The target is an antibiotic biosynthesis monooxygenase from Bacteroidota: MMIRIAEIEVDSAYLDDYIAILKEEAAASVLSEPGVICIYPMFQRETPSAVRLLEIYASQAAYESHLQSPHFLHYKSATRHMVKSLNLIDMEAIDPLSMSQVFAKVHAPQVE

The starting antibody Fv, numbered sequentially along each chain, is: VH: DVQLQESGPSLVKPSQTLSLTCSVTGDSSTSNGLSWIRKFPGNRLEYMGYVLQDGATGYNPSLKSRISITRDTSKNQYYLDLNSVTTEDTATYYCANWNFDYWGQGTLVTVSA VL: DIVLTQSPATLSVTPGNSVSLSCRASQSIKNYVHWYQQKSHESPRLLIKYASRLHSGIPSRFRGRGRGTRFRLSINSVETEDFGMYFCQQSEADFLTFGGGTKLEIK

The two are predicted to dock like this:
């Protein structure tokens, strides 16, 4: 399992456009790619242009497949001039057993 | 305060590999991709591809069998390799940061026997 | 494969006059079009982002507009420093493409 935090600094002039595109990409990824376990977009409450993503992929191969997906590629091209910086931080789970229990509490919607 | 500079040979023979280096100075480590672009003698620009912070790449489909873009983060350098070149690969080659705010000066590479 | 067609190929203008450059896309690219200037012996310089948003440090005599398949770059009162090549570029598709360029030259 591959776990990552993405730290994204967005040009505030484009924040609404960026968030709309990001929502679309994240939803498409989780819906259509079984190997994309989680893409959970967040922003700092006091500084909304500071966007953070919790990303969980089933494997390195799942991540590599995700990078070739139409929705990821569109996200990267469409937001190219909105992003000031990106930092990708590899993470390790402290308690992987509790992770499934946490997400089960959210009652994930049925997807087709 | 970010500077990019292309370097490499200005003359390459057909069938050889064109190899270029992009050296980045200033604090660009937080800008998370580098692109290669080339301009042909007729002023046509072609996007060649990119490499992201984690080494992931995306290549122009027309070049995909011949192109490799890599990086060395410890040297803050990025590399373009284009295999099996022909005279049609004669162009000025540029590197640019992800959002295209900064471009290198460009280096002319001539492919000739 | 998104093709951007720029016209005219060459535009001759006397400094002080205004010009408009055209970029047409083979399919809708919404507002995901950007404009670059390239002067002789220089690298490309980003002018306009997302059809109409002026990039930082670019003079206000440059203006972009358009949406869908038709886009224009206007230069109000052309200055001698404005002569050179102008390119449009799309970012709607993951494979970025550039237009063929318009050469702006002194009349």
């Amino acid at each position: 399992m591959m776990i990552r935090i993405a730290e994204i600094e967005v040009d505030s002039a484009y924040l609404d456009d960026y968030i709309a595109i990001l929502k679309e990409e994240a939803a498409a990824s989780v819906l259509s790619e079984p190997g994309v376990i989680c893409i959970y977009p967040m922003f700092q409450r006091e500084t909304p242009s500071a966007v953070r993503l919790l990303e969980i992929y089933a494997s390195q191969a799942a991540y590599e497949s995700h990078l070739q997906s139409p929705h990821f590629l569109h996200y990267k091209s469409a937001t190219r001039h909105m992003v000031k910086s990106l930092n990708l931080i590899d993470m390790e789970a402290i308690d992987p057993l509790s992770m499934s229990q946490v997400f089960a509490k959210v009652h994930a919607p049925q997807v087709e | 305060d970010v500077q990019l500079q292309e370097s490499g040979p200005s003359l390459v023979k057909p069938s050889q590999t064109l190899s270029l280096t992009c050296s980045v100075t200033g604090d660009s480590s937080t800008s998370n991709g580098l692109s290669w672009i080339r301009k042909f003698p007729g002023n046509r620009l072609e996007y060649m591809g990119y490499v992201l912070q984690d080494g992931a790449t995306g290549y122009n489909p027309s070049l995909k069998s011949r192109i490799s873009i890599t990086r060395d983060t410890s040297k803050n350098q990025y590399y373009l390799d284009l295999n099996s070149v022909t005279t049609e690969d004669t162009a000025t080659y540029y590197c640019a940061n992800w959002n295209f705010d900064y471009w290198g000066q460009g280096t002319l590479v001539t492919v000739s026997a | 494969d998104i093709v951007l067609t720029q016209s005219p190929a060459t535009l001759s203008v006397t400094p002080g006059n205004s010009v408009s450059l055209s970029c047409r896309a083979s399919q809708s690219i919404k507002n995901y079009v950007h404009w670059y200037q390239q002067k002789s012996h220089e690298s490309p310089r980003l002018l306009i982002k997302y059809a109409s948003r002026l990039h930082s440090g670019i003079p206000s005599r440059f203006r972009g507009r358009g949406r869908g398949t038709r886009f224009r770059l206007s230069i109000n009162s052309v200055e001698t420093e404005d002569f050179g090549m102008y390119f449009c570029q799309q970012s709607e598709a993951d494979f970025l493409t550039f237009g063929g360029g318009t050469k702006l030259e002194i009349k």

All structures and binding outcomes below are computed predictions, and none has been tested by experiment.

## Mutant 1

Swapping heavy-chain H:Asn99 to Ser and light-chain L:Asp94 to Tyr produces essentially unaltered predicted binding. H:Asn99, in CDR-H3, hydrogen bonds to His81 (target residues carry no prefix) through its backbone, and serine does the same. In CDR-L3, tyrosine rests against Leu73 as the aspartate does. The preserved contacts probably account for the tie, and the starting design remains the current lead.

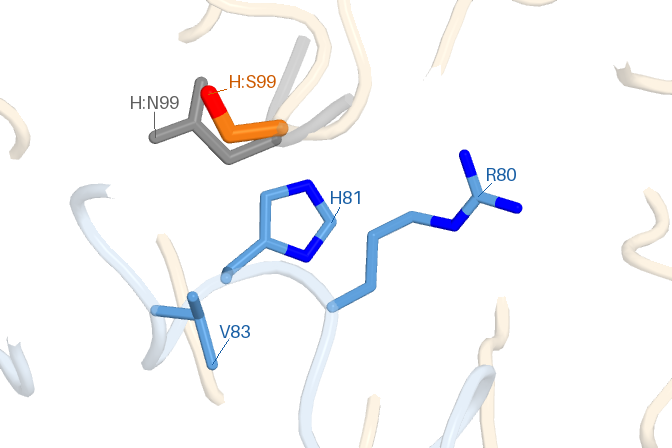
H:Asn99 to Ser near Arg80, His81 and Val83, with the old side chain in gray, the new one in orange and target residues in blue. Each close-up shows one of several predicted models, with close polar atoms joined by dashes; the description keeps to bonds found in a majority of the models.

## Mutant 2

Taken together, H:Ser31 to Asn, H:Asn32 to Met and L:Leu96 to Trp amount to a large loss for predicted binding. In CDR-H1, H:Asn31 stays peripheral, while methionine lies along Lys84, Ser85 and Leu86 but gives up a hydrogen bond to the Leu86 backbone. In CDR-L3, tryptophan extends the leucine's contact with Arg80 to Lys76 and Ser77, and H:Ser35 loses its hydrogen bond to Arg80. Crowding around that arginine is one possible cause. The swaps are discarded.

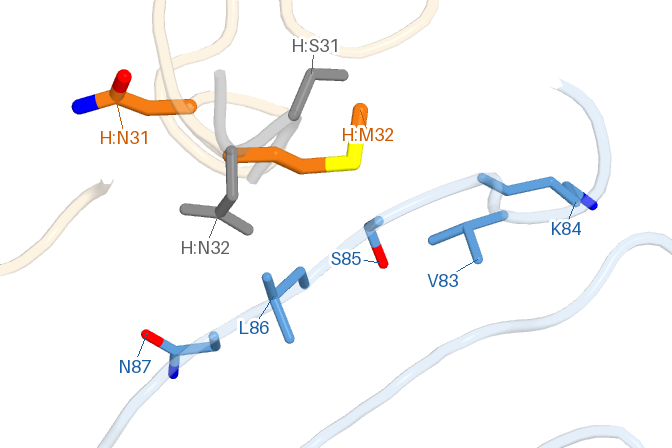
H:Asn32 to Met and H:Ser31 to Asn beside the target segment from Val83 to Asn87.

## Mutant 3

With L:Arg53 to Gln and L:Leu96 to Phe, the modelled association with the target seems to deteriorate sharply. In the current lead, L:Arg53 of CDR-L2 lies against Tyr14 and hydrogen bonds to the Ala13 backbone, while L:Leu96 meets Arg80. The mutant cannot be placed reliably on the target, so there are no new contacts to explain the result. Neither swap is kept.

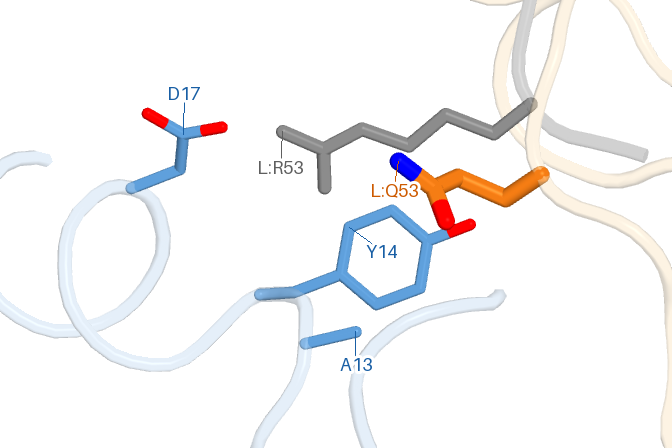
L:Arg53 to Gln, shown with Ala13, Tyr14 and Asp17.

## Mutant 4

The mutant combining H:Ser31 to His and L:Tyr50 to Arg greatly underperforms the current lead in predicted binding. H:Ser31 only grazes Ser85, whereas L:Tyr50 of CDR-L2 nestles among Tyr14, His81 and Met82 and hydrogen bonds to the backbones of Ala78 and His81. A flexible, charged arginine may be a poor substitute for that ring, but the mutant's binding geometry is too uncertain to tell. The starting design stands.

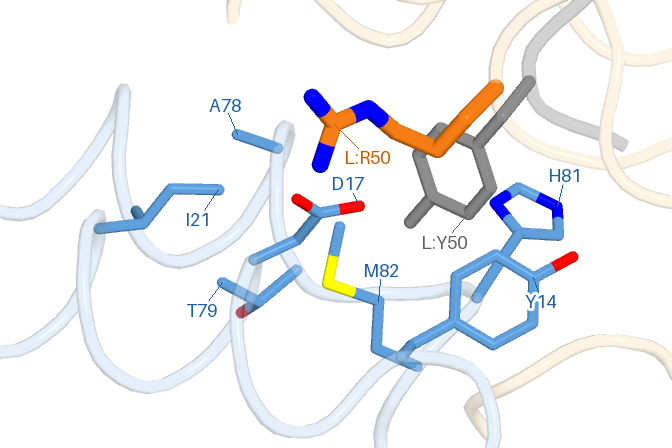
L:Tyr50 to Arg among target residues including Tyr14, Ala78, His81 and Met82.

## Mutant 5

With H:Thr30 to Lys, H:Asn32 to Ala and L:Ala93 to Glu, the Fv is predicted to bind the target more avidly. H:Lys30 forms a backbone-to-backbone hydrogen bond with Leu86, which the threonine hardly reaches. H:Ala32 still touches Leu86, without the asparagine's hydrogen bond, and L:Glu93 loses the alanine's backbone bond to Ser77. Elsewhere, hydrogen bonds appear from H:Tyr50 to Lys76 and from L:His34 to His81. CDR-H1 may sit better along the target strand, although no swap is isolated. All three are carried forward as the current lead.

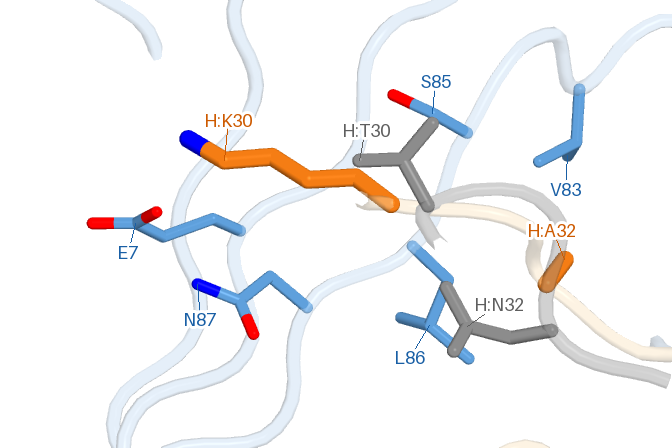
H:Asn32 to Ala and H:Thr30 to Lys near Glu7, Ser85, Leu86 and Asn87.

## Mutant 6

Following H:Leu52 to Asn and H:Trp98 to Asp, the modelled complex shows severely impaired binding. In CDR-H2, asparagine loses the leucine's faint contact with Lys76. In CDR-H3, aspartate forms salt bridges with Lys76 and Arg80, the two residues against which the tryptophan lies. Charge pairing thus appears insufficient here, perhaps because their long aliphatic stems are better covered by a broad ring. The current lead is retained.

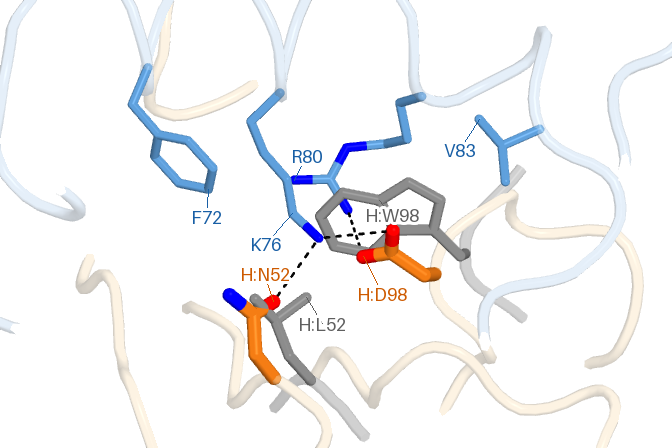
H:Trp98 to Asp and H:Leu52 to Asn with Phe72, Lys76, Arg80 and Val83.

## Mutant 7

Swapping H:Lys30 to Arg and L:Arg53 to Lys yields about the same predicted binding. H:Arg30 preserves the backbone bond to Leu86 and adds contact with Asn87. L:Lys53 stays against Tyr14 but lacks the salt bridge to Asp17 that arginine makes in the current lead. These charge-conserving swaps may each matter little or may offset one another, and they are not adopted here.

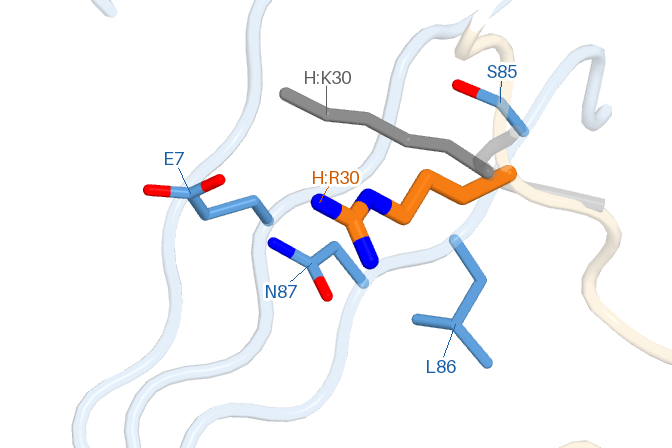
H:Lys30 to Arg beside Glu7, Ser85, Leu86 and Asn87.

## Mutant 8

The combination of H:Ser31 to Phe, H:Gly33 to Tyr and H:Trp98 to Asp is a loss for predicted binding. H:Phe31 finds no stable partner, while H:Tyr33 reaches Lys76, which glycine does not. H:Asp98 keeps the backbone bond to Arg80 but none of the tryptophan's packing, and the hydrogen bond from H:Ser35 to Arg80 disappears. Aromatic rings added to CDR-H1 apparently fail to compensate, and the mutant is set aside.

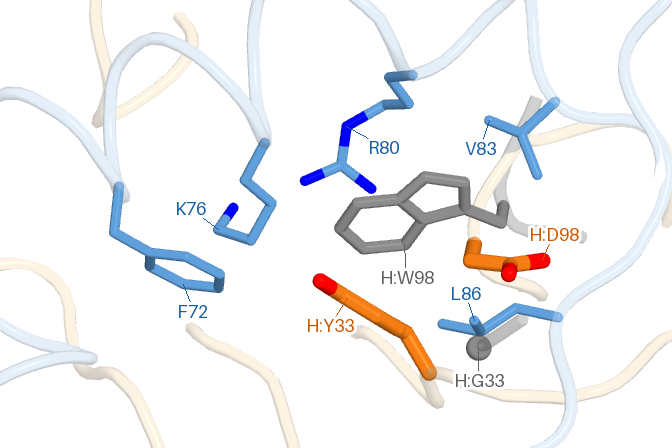
H:Trp98 to Asp and H:Gly33 to Tyr near Phe72, Lys76, Arg80 and Leu86.

## Mutant 9

With H:Phe100 to Ile and L:Tyr32 to Phe, the computed association appears to weaken. H:Phe100 of CDR-H3 presses against Arg80 and His81, which isoleucine only brushes. In CDR-L1, phenylalanine preserves the tyrosine's contacts with His74 and Ala78. His81 also loses its hydrogen bonds with L:His34 and L:Tyr36, suggesting a looser fit around this histidine, though the swaps cannot be separated. Both are dropped.

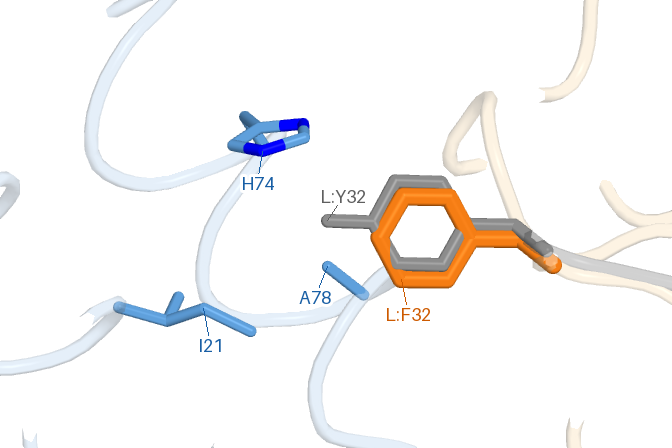
L:Tyr32 to Phe with Ile21, His74 and Ala78.

## Mutant 10

The mutant carrying L:Arg53 to Lys and L:Asp94 to Pro outperforms the current lead in predicted binding. Lysine keeps the contact with Tyr14 and proline the contact with Leu73, while their predecessors' salt bridges to Asp17 and Lys76 are lost. L:Tyr32 gains contact with Ile21. These contacts do not readily explain the improvement. Proline may steady CDR-L3, a reading consistent with the tie for L:Lys53 in mutant 7, but neither swap is tested alone. Both enter the current lead.

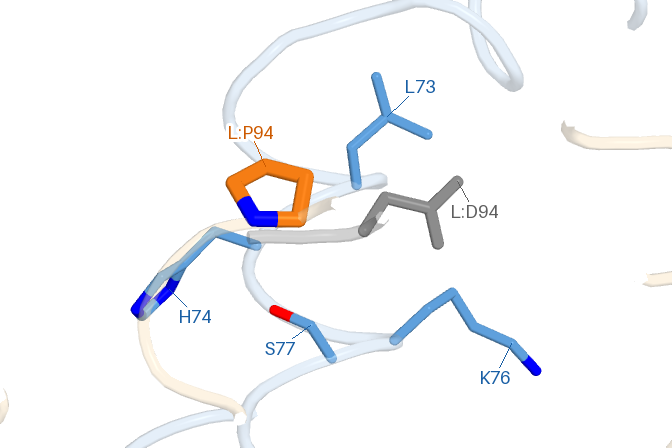
L:Asp94 to Pro next to Leu73, His74, Lys76 and Ser77.

## Mutant 11

With H:Gly58 to Tyr and L:Tyr32 to Arg, the Fv is expected to hold the target more tightly. H:Gly58 of CDR-H2 has no lasting contact, whereas tyrosine lies against the nonpolar side chain of Leu73. L:Arg32 gives up Ile21, keeps Ala78 and hydrogen bonds to His74. The H:Thr57 backbone also gains a bond to Gln68. Engaging neighboring helix residues from both chains plausibly underlies the gain, and this mutant becomes the current lead.

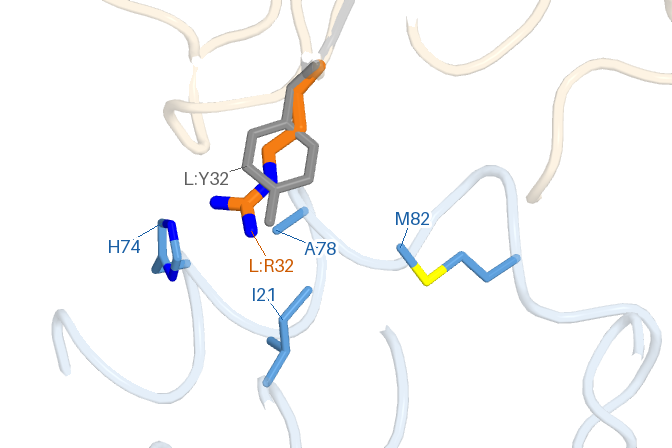
L:Tyr32 to Arg near Ile21, His74, Ala78 and Met82.

## Mutant 12

Following H:Trp98 to His and L:Glu92 to Gln, the complex shows impaired predicted binding. The smaller histidine ring still meets Arg80 but no longer covers Lys76. In CDR-L3, L:Gln92 bonds to His74 through its backbone, where glutamate uses its side chain. Bonds from H:Lys30 to Leu86 and from H:Gln53 to Leu88 also vanish, suggesting that the heavy chain shifts on the target strand. Neither swap is retained.

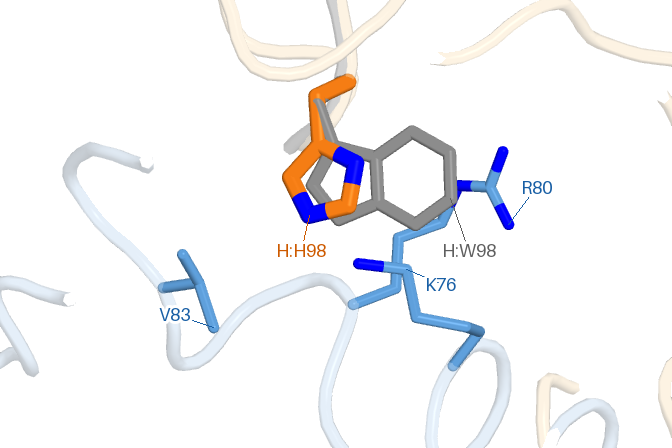
H:Trp98 to His with Lys76, Arg80 and Val83.

## Mutant 13

Swapping H:Tyr50 to Gln and H:Thr57 to His, both in CDR-H2, produces much weaker predicted binding. The tyrosine only skims Leu73, Lys76 and Arg80, while glutamine hydrogen bonds to Arg80. H:His57 preserves the backbone bond to Gln68. However, H:Ser35 and framework H:Tyr47 both lose their bonds to Arg80, and H:Lys30 loses its bond to Leu86. The new partner for Arg80 may displace a better arrangement. The current lead is unchanged.

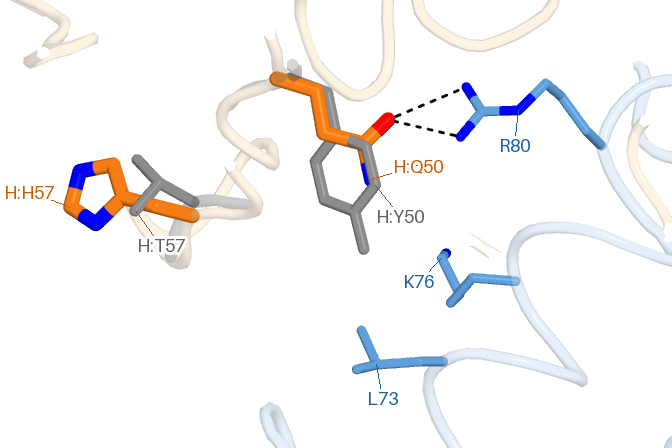
H:Tyr50 to Gln and H:Thr57 to His, shown with Leu73, Lys76 and Arg80.

## Mutant 14

Together, H:Leu52 to Tyr, H:Trp98 to Val and L:Tyr50 to Asp represent a major loss for computed binding. H:Tyr52 makes firmer contact with Lys76 than leucine does, but H:Val98 retains only the backbone bond to Arg80. L:Asp50 still touches Tyr14 while losing all of the tyrosine's interactions with Ala78, His81 and Met82. Removing two well-seated aromatic rings probably outweighs adding one, and the swaps are rejected.

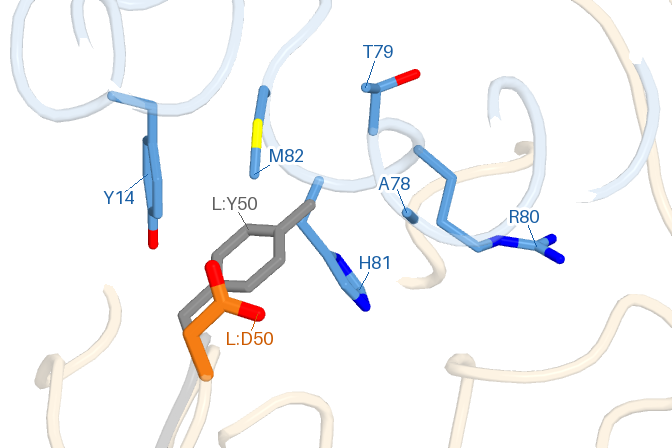
L:Tyr50 to Asp beside Tyr14 and the target segment from Ala78 to Met82.

## Mutant 15

With H:Lys30 to Arg, H:Tyr50 to Trp and H:Asp54 to Lys, the predicted association seems to deteriorate. H:Arg30 keeps the Leu86 bond and adds a salt bridge to Glu7, and H:Trp50 settles against Leu73. In CDR-H2, H:Lys54 pairs with Asp90 but forfeits the aspartate's salt bridge to Arg4 and hydrogen bond to Tyr63. Since H:Arg30 is tolerated in mutant 7, the charge reversal or the bulkier tryptophan is the likelier cause. None is carried forward.

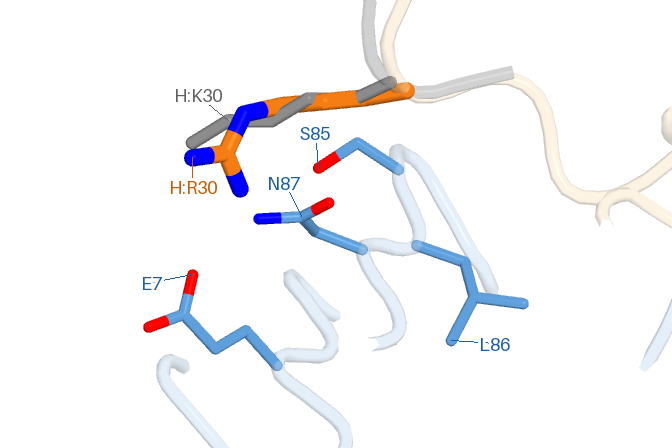
H:Lys30 to Arg with Glu7, Ser85, Leu86 and Asn87.

## Mutant 16

The mutant with H:Thr57 to Ser and L:Ser91 to Glu falls short of the current lead in modelled binding. H:Ser57 loses the bond to Gln68. In CDR-L3, L:Ser91 hydrogen bonds to the backbones of Ser77 and Ala78; glutamate keeps only its own backbone bond to Ser77 and forms a salt bridge with Arg80. Meanwhile, Arg80 loses its bond with H:Ser35, and His81 those with L:His34 and L:Tyr36. The longer side chain may disturb this polar network. Both swaps are discarded.

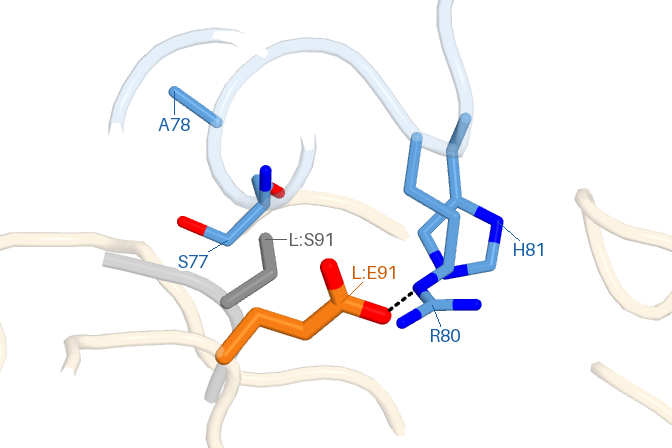
L:Ser91 to Glu near Ser77, Ala78, Arg80 and His81.

## Mutant 17

With H:Ala32 to Lys and H:Trp98 to Phe, the Fv is predicted to bind far less avidly. Locally, little seems lost: phenylalanine reproduces the tryptophan's contacts, and lysine adds contact with Ser85 and a bond to the Lys84 backbone. Yet the bonds from H:Lys30 to Leu86, H:Ser35 to Arg80 and H:Gln53 to Leu88 disappear. Either the longer lysine or the smaller ring could unseat the heavy chain, and neither is kept.

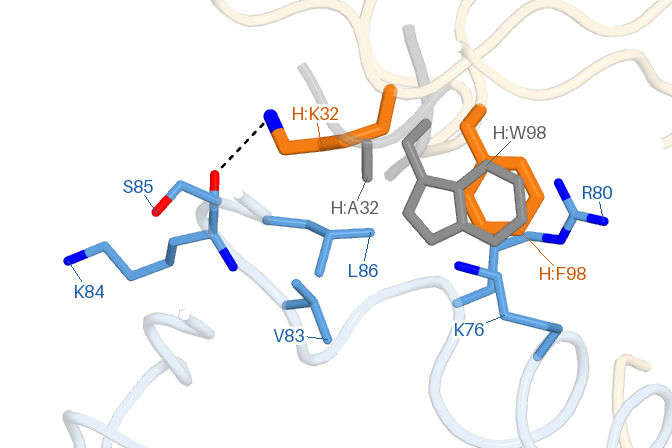
H:Trp98 to Phe and H:Ala32 to Lys with Lys76, Arg80 and Val83 through Leu86.

## Final design and target preferences

The best design is mutant 11, whose predicted binding far exceeds that of the start: VH: DVQLQESGPSLVKPSQTLSLTCSVTGDSSKSAGLSWIRKFPGNRLEYMGYVLQDGATYYNPSLKSRISITRDTSKNQYYLDLNSVTTEDTATYYCANWNFDYWGQGTLVTVSA VL: DIVLTQSPATLSVTPGNSVSLSCRASQSIKNRVHWYQQKSHESPRLLIKYASKLHSGIPSRFRGRGRGTRFRLSINSVETEDFGMYFCQQSEEPFLTFGGGTKLEIK

It carries H:Thr30 to Lys, H:Asn32 to Ala, H:Gly58 to Tyr, L:Tyr32 to Arg, L:Arg53 to Lys, L:Ala93 to Glu and L:Asp94 to Pro, and its interface is modelled with confidence.

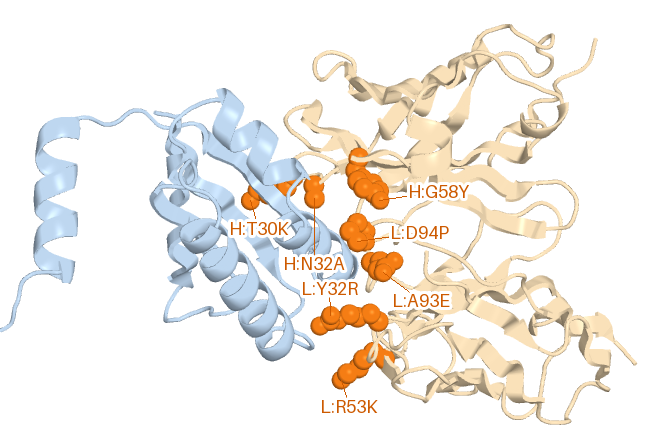
The whole final complex, with the target in pale blue, the binder in pale orange and side chains that differ from the start as orange spheres.

Because every mutant combines swaps, preferences at single positions are inferences. The predictions favor an aromatic core around Arg80 and His81, formed by H:Trp98, H:Phe100 and L:Tyr50 and supported by hydrogen bonds from H:Ser35, H:Tyr47, L:His34 and L:Tyr36. Along the target strand, they favor a small H:Ala32, backbone pairing between H:Lys30 and Leu86, and a polar H:Gln53 at Leu88, with an acidic H:Asp54 facing Arg4 and Tyr63. On the helix, they favor H:Tyr58 and L:Pro94 against Leu73, hydrogen-bonding L:Arg32 and L:Glu92 at His74, and a compact L:Ser91 beside Ser77.

The predictions disfavor shrinking or replacing the core aromatics, placing long side chains at H:32 or rings at L:96, and reversing the charge at H:54. Every mutant that gives Arg80 a new salt bridge or side-chain hydrogen bond has weaker predicted binding, so preserving its existing partners appears more valuable than adding others.